Client: An arginine on one of the target's loops stands out beside a pair of leucines. How does a binder fit there?

Consultant: Your minibinder lays its second and third helices across that site on a bacterial DUF5615 domain-containing protein. Every structure and outcome here is a computed prediction, not a laboratory measurement.

Client: The target is MIILLGENFPLRAYTKLRQEGFSLEHILLGQRGIPDTQIMTRLKREELLFLTQDEDFVEVAPDCKANIIWSQVSQSMPIDKRVEIWVNAVKEFVSKKWKEKFFEFYDDGKLHPIEVTKT

The starting binder is SLSLIVQKMIKDLKESMARYKVIKKLVKEKGEGKDQLFDVFMDMVNLYSAAKSYKRKTDSKEDIEVAKGIIAELDVVIDDGVALVKEVLAKEAQ

Structure prediction before any mutation:
Amino acid sequence: MIILLGENFPLRAYTKLRQEGFSLEHILLGQRGIPDTQIMTRLKREELLFLTQDEDFVEVAPDCKANIIWSQVSQSMPIDKRVEIWVNAVKEFVSKKWKEKFFEFYDDGKLHPIEVTKT
Amino acid sequence: SLSLIVQKMIKDLKESMARYKVIKKLVKEKGEGKDQLFDVFMDMVNLYSAAKSYKRKTDSKEDIEVAKGIIAELDVVIDDGVALVKEVLAKEAQ
């Protein structure tokens, strides 16, 4: 499963996850400036894990093939701590099968499923 | 007159550009400062996003024109930074 990092997701998280052996893409490095609508189209078509700090991606359609984790980790937390939390959240996600595809998490680093209703 | 928000963005732009120039030289000439490069580069990306967001929200014509200038300058530098970051990451994979 490919892990896709949003455009503003720190590069230190990218390098650390790469060191952990994950398959990664970072939008900043591959598709800088891509409109959000094109990102949404990819999320509907591809089974991947998308990490974002932008709530707009969570509010999108329940028809996504992708899994989405919305990080709400405090920006005042030191970067090394934030990276540790993000790496652990990814490891928790891949370590088991989840019914849910959409999650949020905070400074505690625990995945909280988000219920998304189809209309 | 310019708002305090835009005045801070101008200050942050100047500081980030100065840091980037120093760190780029360190990385290219000595192969050092990878983490500092990643940090200053992401600071520039975040400032770019903040400037775009503020430009959309503000009613101040003067602030909009300055934000446009900040965005344009960062577009150029961030593209340069992407190329450098990719080069650094490619060496790390070896």

The first candidate is V45->L/Y48->L. On helix 2, V45 rests against target L28, while Y48 grazes that loop arginine, R32.

Consultant: Predicted binding is unchanged, so the starting design remains the template, the best so far, on which each candidate is built. Both leucines keep those contacts, suggesting room for a slightly larger side chain at 45.

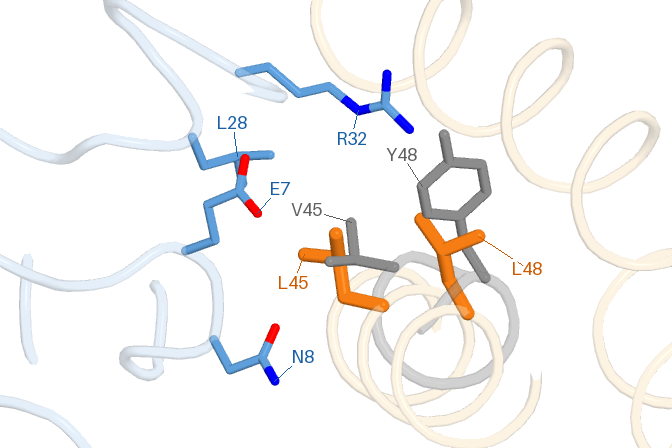
V45->L/Y48->L near target L28 and R32, with old side chains gray, new ones orange and target residues blue. Each close-up shows one of several predicted models, with close polar atoms joined by dashes; some don't hold up in repeat predictions, and the text doesn't count them.

Client: What about shrinking that valine, in V45->A/L74->D? L74, on helix 3, only brushes target R32.

Consultant: That is expected to be a weaker binder. A45 still meets L28, but D74 makes no lasting contact. Less hydrophobic surface at either position could be responsible.

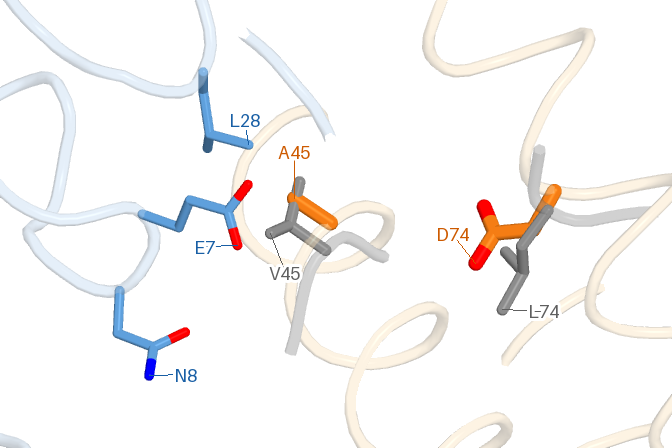
V45->A/L74->D, with target E7, N8 and L28.

Client: And F38->W/F41->W/L89->E/A93->K? F38 covers target L11 and T15, F41 covers L11 and L28, L89 meets Y14 and R18, and A93 skims R18.

Consultant: Predicted binding is sharply reduced, and no reliable arrangement of the complex emerges. Two tryptophans may crowd the hydrophobic patch, or glutamate may suit Y14 poorly.

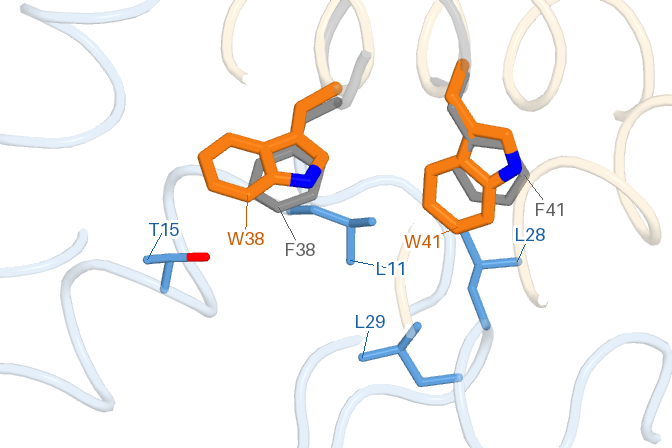
F38->W and F41->W, with target L11, T15, L28 and L29.

Client: How does D35->L/S49->V fare? D35 lies against target R12, and S49 hydrogen-bonds to target N8.

Consultant: It is level with the template by the score. L35 also lies against R12, while V49 loses touch with the target, so the serine's bond seems dispensable.

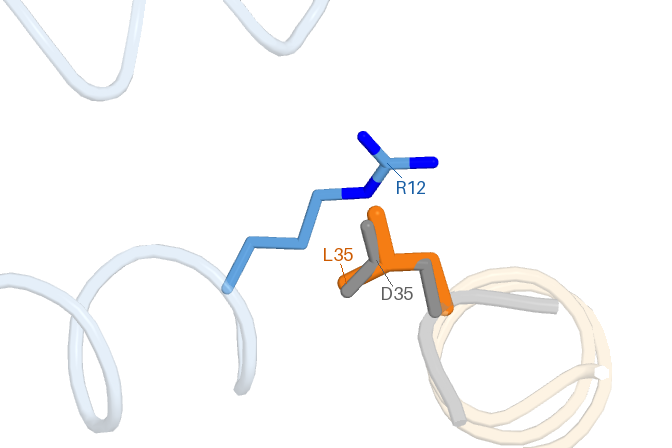
D35->L beside target R12.

Client: Take N46->S/V82->F. N46 also hydrogen-bonds to target N8, and V82 lightly touches L28, L29 and R32.

Consultant: It is predicted to bind far more weakly. S46 loses the bond, and F82 presses on L29 while binder V85 loses its contacts with L11 and L29. The ring may wedge helix 3 away, though the missing bond could contribute.

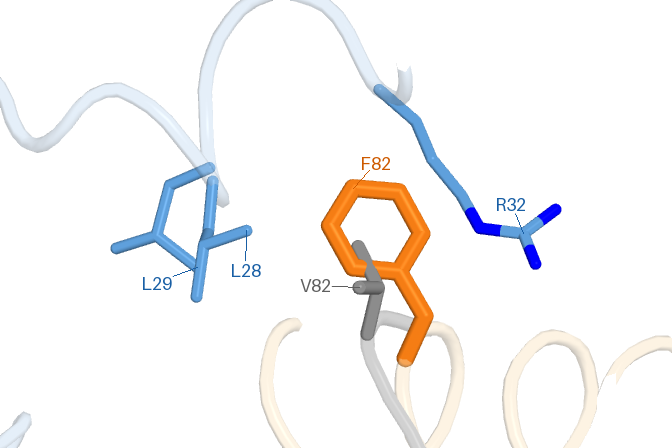
V82->F, with target L28, L29 and R32.

Client: What of M42->Q/S49->R? M42 spans target N8, P10, L11 and L28, and S49 has its bond to N8.

Consultant: Predicted binding is improved, and this becomes the template. Q42 hydrogen-bonds to the backbone of N8 and touches P10. R49 lies along N8 and forms salt bridges with target E7, D36 and D54. A long, positive side chain plausibly suits that acidic cluster, although both substitutions arrive together.

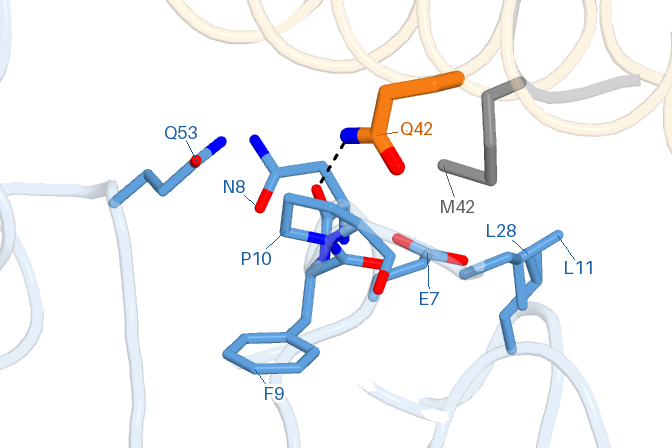
M42->Q, with target N8, P10, L11 and neighbours.

Client: Then F41->L/Q42->M? F41 sits on target L11 and L28, and Q42 has that backbone bond.

Consultant: This is expected to be a stronger binder still, and is the new template. L41 keeps both contacts, and M42 regains L11 and L28, probably sealing the hydrophobic patch better. Binder R49 stays, though its bridge to D36 goes.

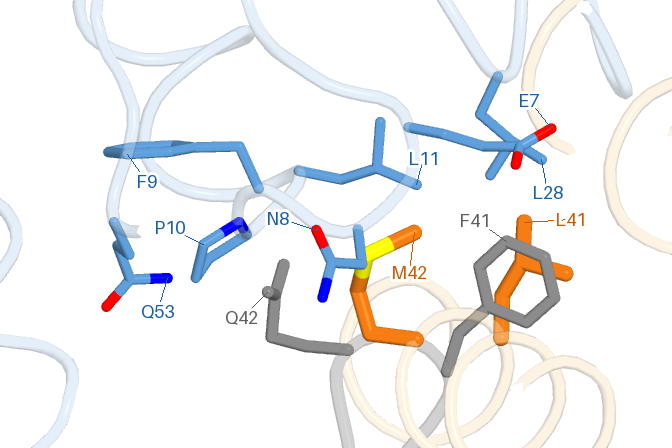
F41->L/Q42->M, with target N8, P10, L11 and L28.

Client: Consider K34->R/R49->S/I78->F/D79->E. K34 has no stable partner, R49 engages target E7 and N8, I78 leans on R32, and D79 forms a salt bridge with it.

Consultant: Those are predicted to impair binding. F78 and E79 preserve the R32 contacts and R34 grazes T15, but S49 holds nothing, and binder L41 and M42 slip off L28. Losing the arginine's charge pairing is a likely cause, though not isolated.

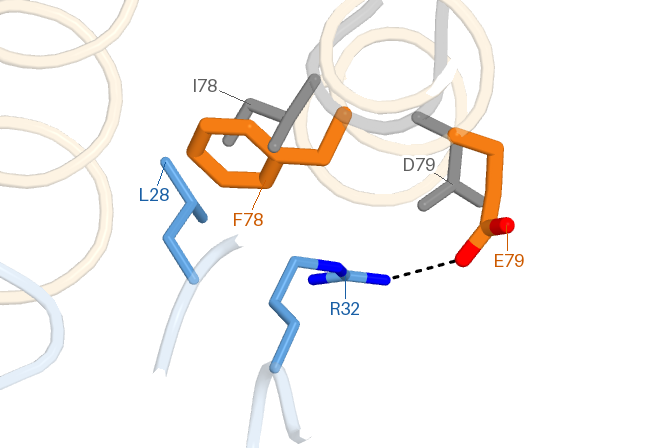
I78->F and D79->E, with target L28 and R32.

Client: What happens with D35->E/V45->K? D35 now has a salt bridge to target R12, and V45 touches N8 and L28.

Consultant: The candidate is far inferior by the score. E35 keeps its bridge. K45 pairs with target E7, but binder R49 loses that partner, and the lysine sits near the positive R32. Competition and repulsion probably outweigh the new pairing.

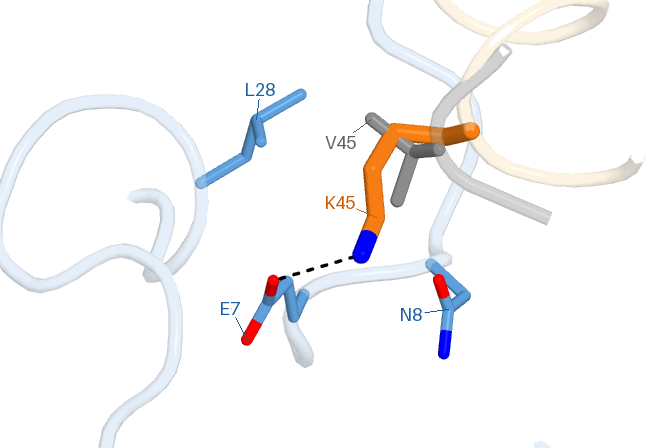
V45->K, with target E7, N8 and L28.

Client: And K34->R/F38->Y/D39->N/D75->V? K34 is free, F38 covers target L11, R12 and T15, and D39 and D75 form salt bridges with R12 and R32 respectively.

Consultant: Predicted binding is reduced. Both bridges vanish, Y38 loses T15, and R34 finds no partner. Removing two acids that face arginines may hurt, as may tyrosine's hydroxyl.

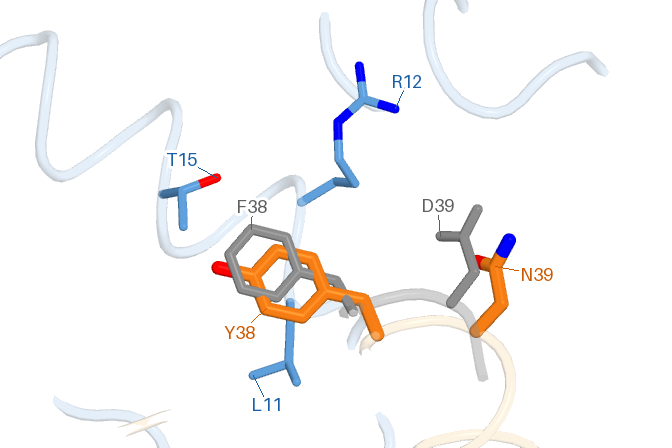
F38->Y and D39->N, with target L11, R12 and T15.

Client: Suppose those acids change differently, in K34->S/D39->E/D75->N/L89->V. K34 is again free, and L89 rests on target Y14.

Consultant: Predicted binding holds steady. E39 loses R12 and V89 hardly reaches Y14, but S34 hydrogen-bonds to R12, N75 does so to R32, and binder E92 gains a bridge to R12. These polar replacements may compensate for the original bridges.

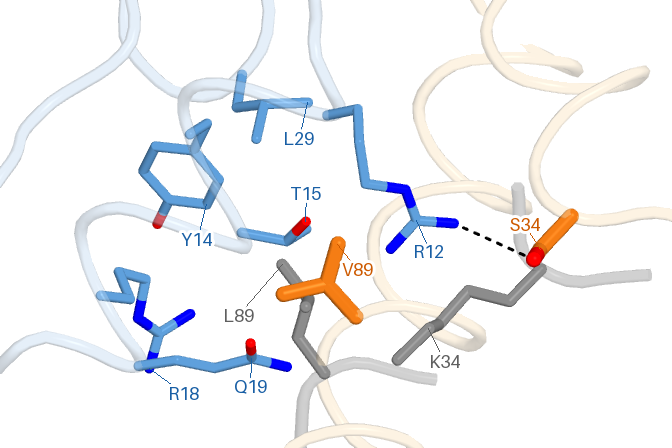
K34->S and L89->V, with target R12, Y14, T15 and R18.

Client: What about Y48->F/I78->V? Y48 skims target R32, and I78 leans on it.

Consultant: The score is about the same. Both replacements keep those contacts, so neither the hydroxyl nor the extra carbon appears important.

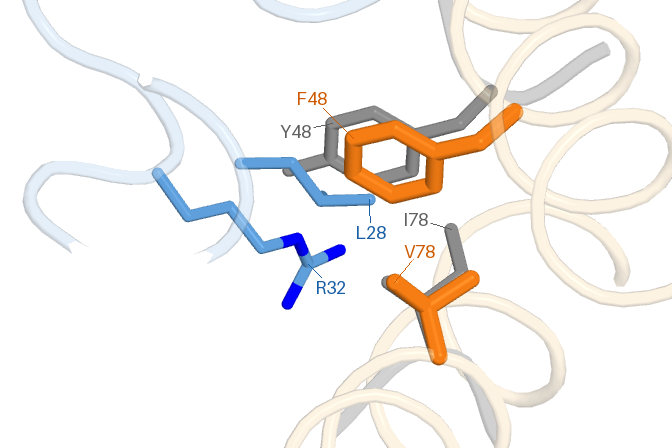
Y48->F/I78->V, with target L28 and R32.

Client: How about F38->Y/L41->H/N46->Q/L89->V? F38 and L41 share target L11 and reach T15 and L28 respectively, N46 bonds to N8, and L89 meets Y14.

Consultant: Expect a much weaker binder. Y38 and H41 retain the contacts but bring polar groups onto a hydrophobic surface, which may be costly. Q46 and V89 make only glancing contact, and binder R49 loses E7, so the cause may be shared.

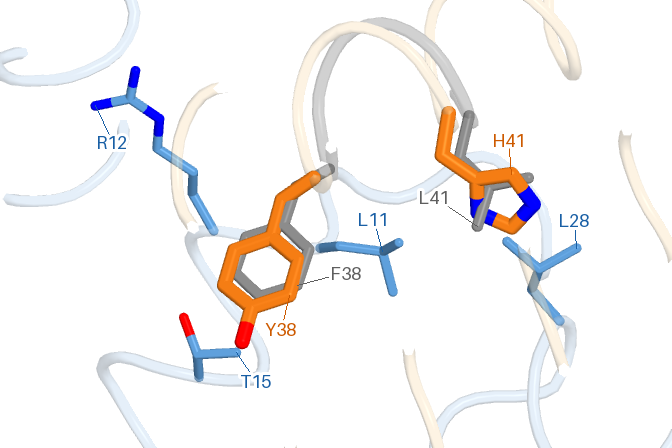
F38->Y and L41->H, with target L11, R12, T15 and L28.

Client: And D35->S/F38->E/M42->F/L74->F? D35 pairs with target R12, F38 and M42 both cover L11, and L74 brushes R32.

Consultant: They are predicted to impair binding severely. S35 loses the salt bridge and F74 has no steady contact. E38 hydrogen-bonds to T15 but puts a charge against L11, while F42 stays by N8, F9 and P10, abandoning L11 and L28. The hydrophobic centre probably suffers on both counts.

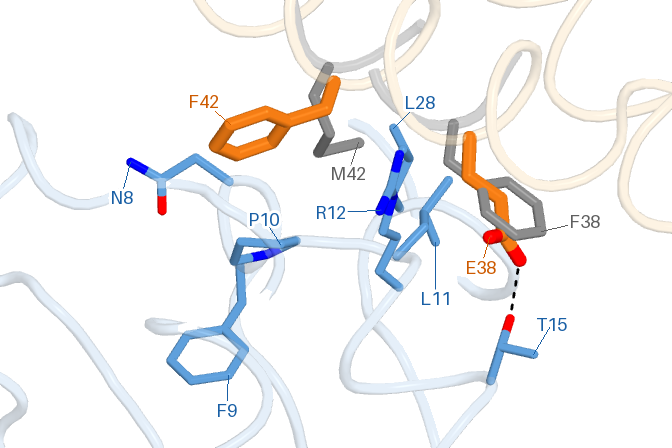
F38->E and M42->F, with target P10, L11, T15 and L28.

Client: What does K21->P/D35->L/F38->L/Y48->L do? K21, on helix 1, has no target partner. D35 pairs with R12, F38 covers L11, R12 and T15, and Y48 grazes R32.

Consultant: It is predicted to bind more tightly and becomes the template. L35 lies against R12 without a bridge, L38 keeps phenylalanine's partners, L48 still grazes R32, and P21 stays out of contact. Binder L89 gains packing against R18, while N46 loses its bond. D35->L and Y48->L appeared in neutral candidates earlier, so a better fit of L38 is plausible, but the contacts don't settle it.

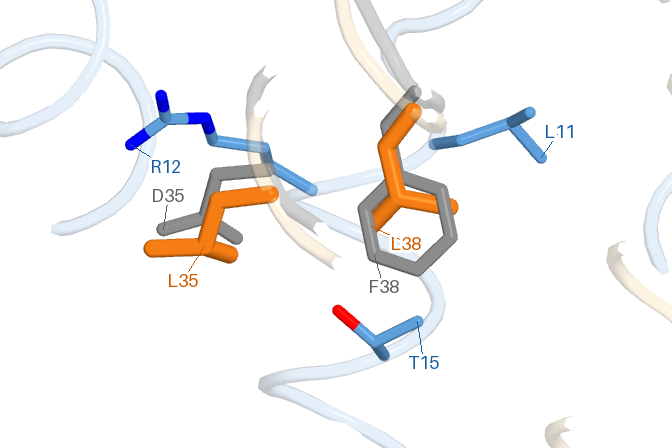
D35->L and F38->L, with target L11, R12 and T15.

Client: And K34->R/V45->I/V85->A/K86->L? K34 now brushes target T15, V45 touches N8 and L28, and V85 and K86 both rest on L29, with K86 hydrogen-bonding to its backbone.

Consultant: That is inferior by the score. R34 grazes Q19, I45 trades N8 for E7, A85 scarcely reaches L29, and L86 touches it without the hydrogen bond. A looser hold on L29 is a likely explanation.

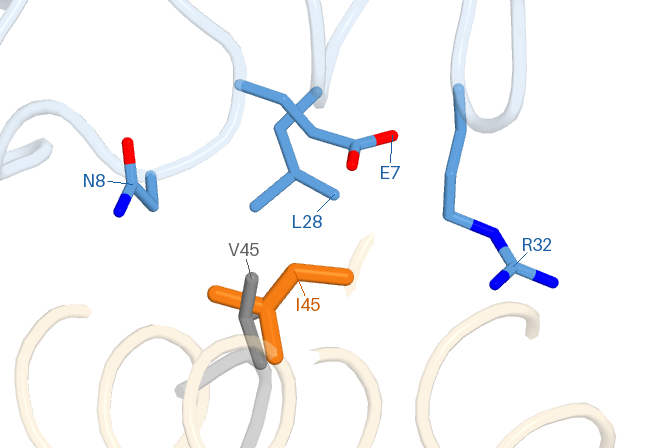
V45->I, with target E7, N8, L28 and R32.

Client: Which design comes out best?

Consultant: The template carrying K21->P/D35->L/F38->L/F41->L/Y48->L/S49->R. It has a confidently modelled interface and is predicted to bind far more tightly than the start.

Its sequence is SLSLIVQKMIKDLKESMARYPVIKKLVKEKGEGKLQLLDVLMDMVNLLRAAKSYKRKTDSKEDIEVAKGIIAELDVVIDDGVALVKEVLAKEAQ

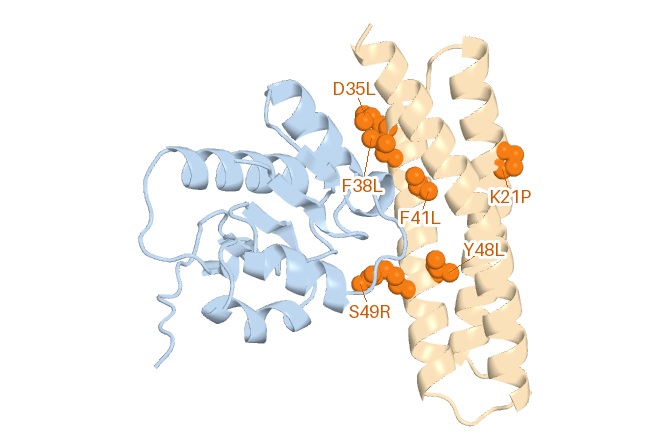
The final complex, with the target pale blue, the binder pale orange and side chains that differ from the start as orange spheres.

Client: So what does this target want?

Consultant: The predictions favor medium-sized hydrophobic side chains over target P10, L11 and L28: leucine at binder 38 and 41, methionine at 42, and valine or possibly leucine at 45. On helix 3, they favor V82, V85 and K86 against target L29, with L89 by Y14 and R18.

Around that centre, they favor arginine at binder 49 facing target E7 and D54, and acidic or hydrogen-bonding partners for the target's arginines, such as D39 for R12 and D75 and D79 for R32. Binder positions 35, 48 and 78 look more forgiving.

They disfavor candidates with tryptophans or polar groups at 38 and 41, lysine at 45, or phenylalanine at 42 or 82. Those substitutions all come in combinations, so each warning is an inference.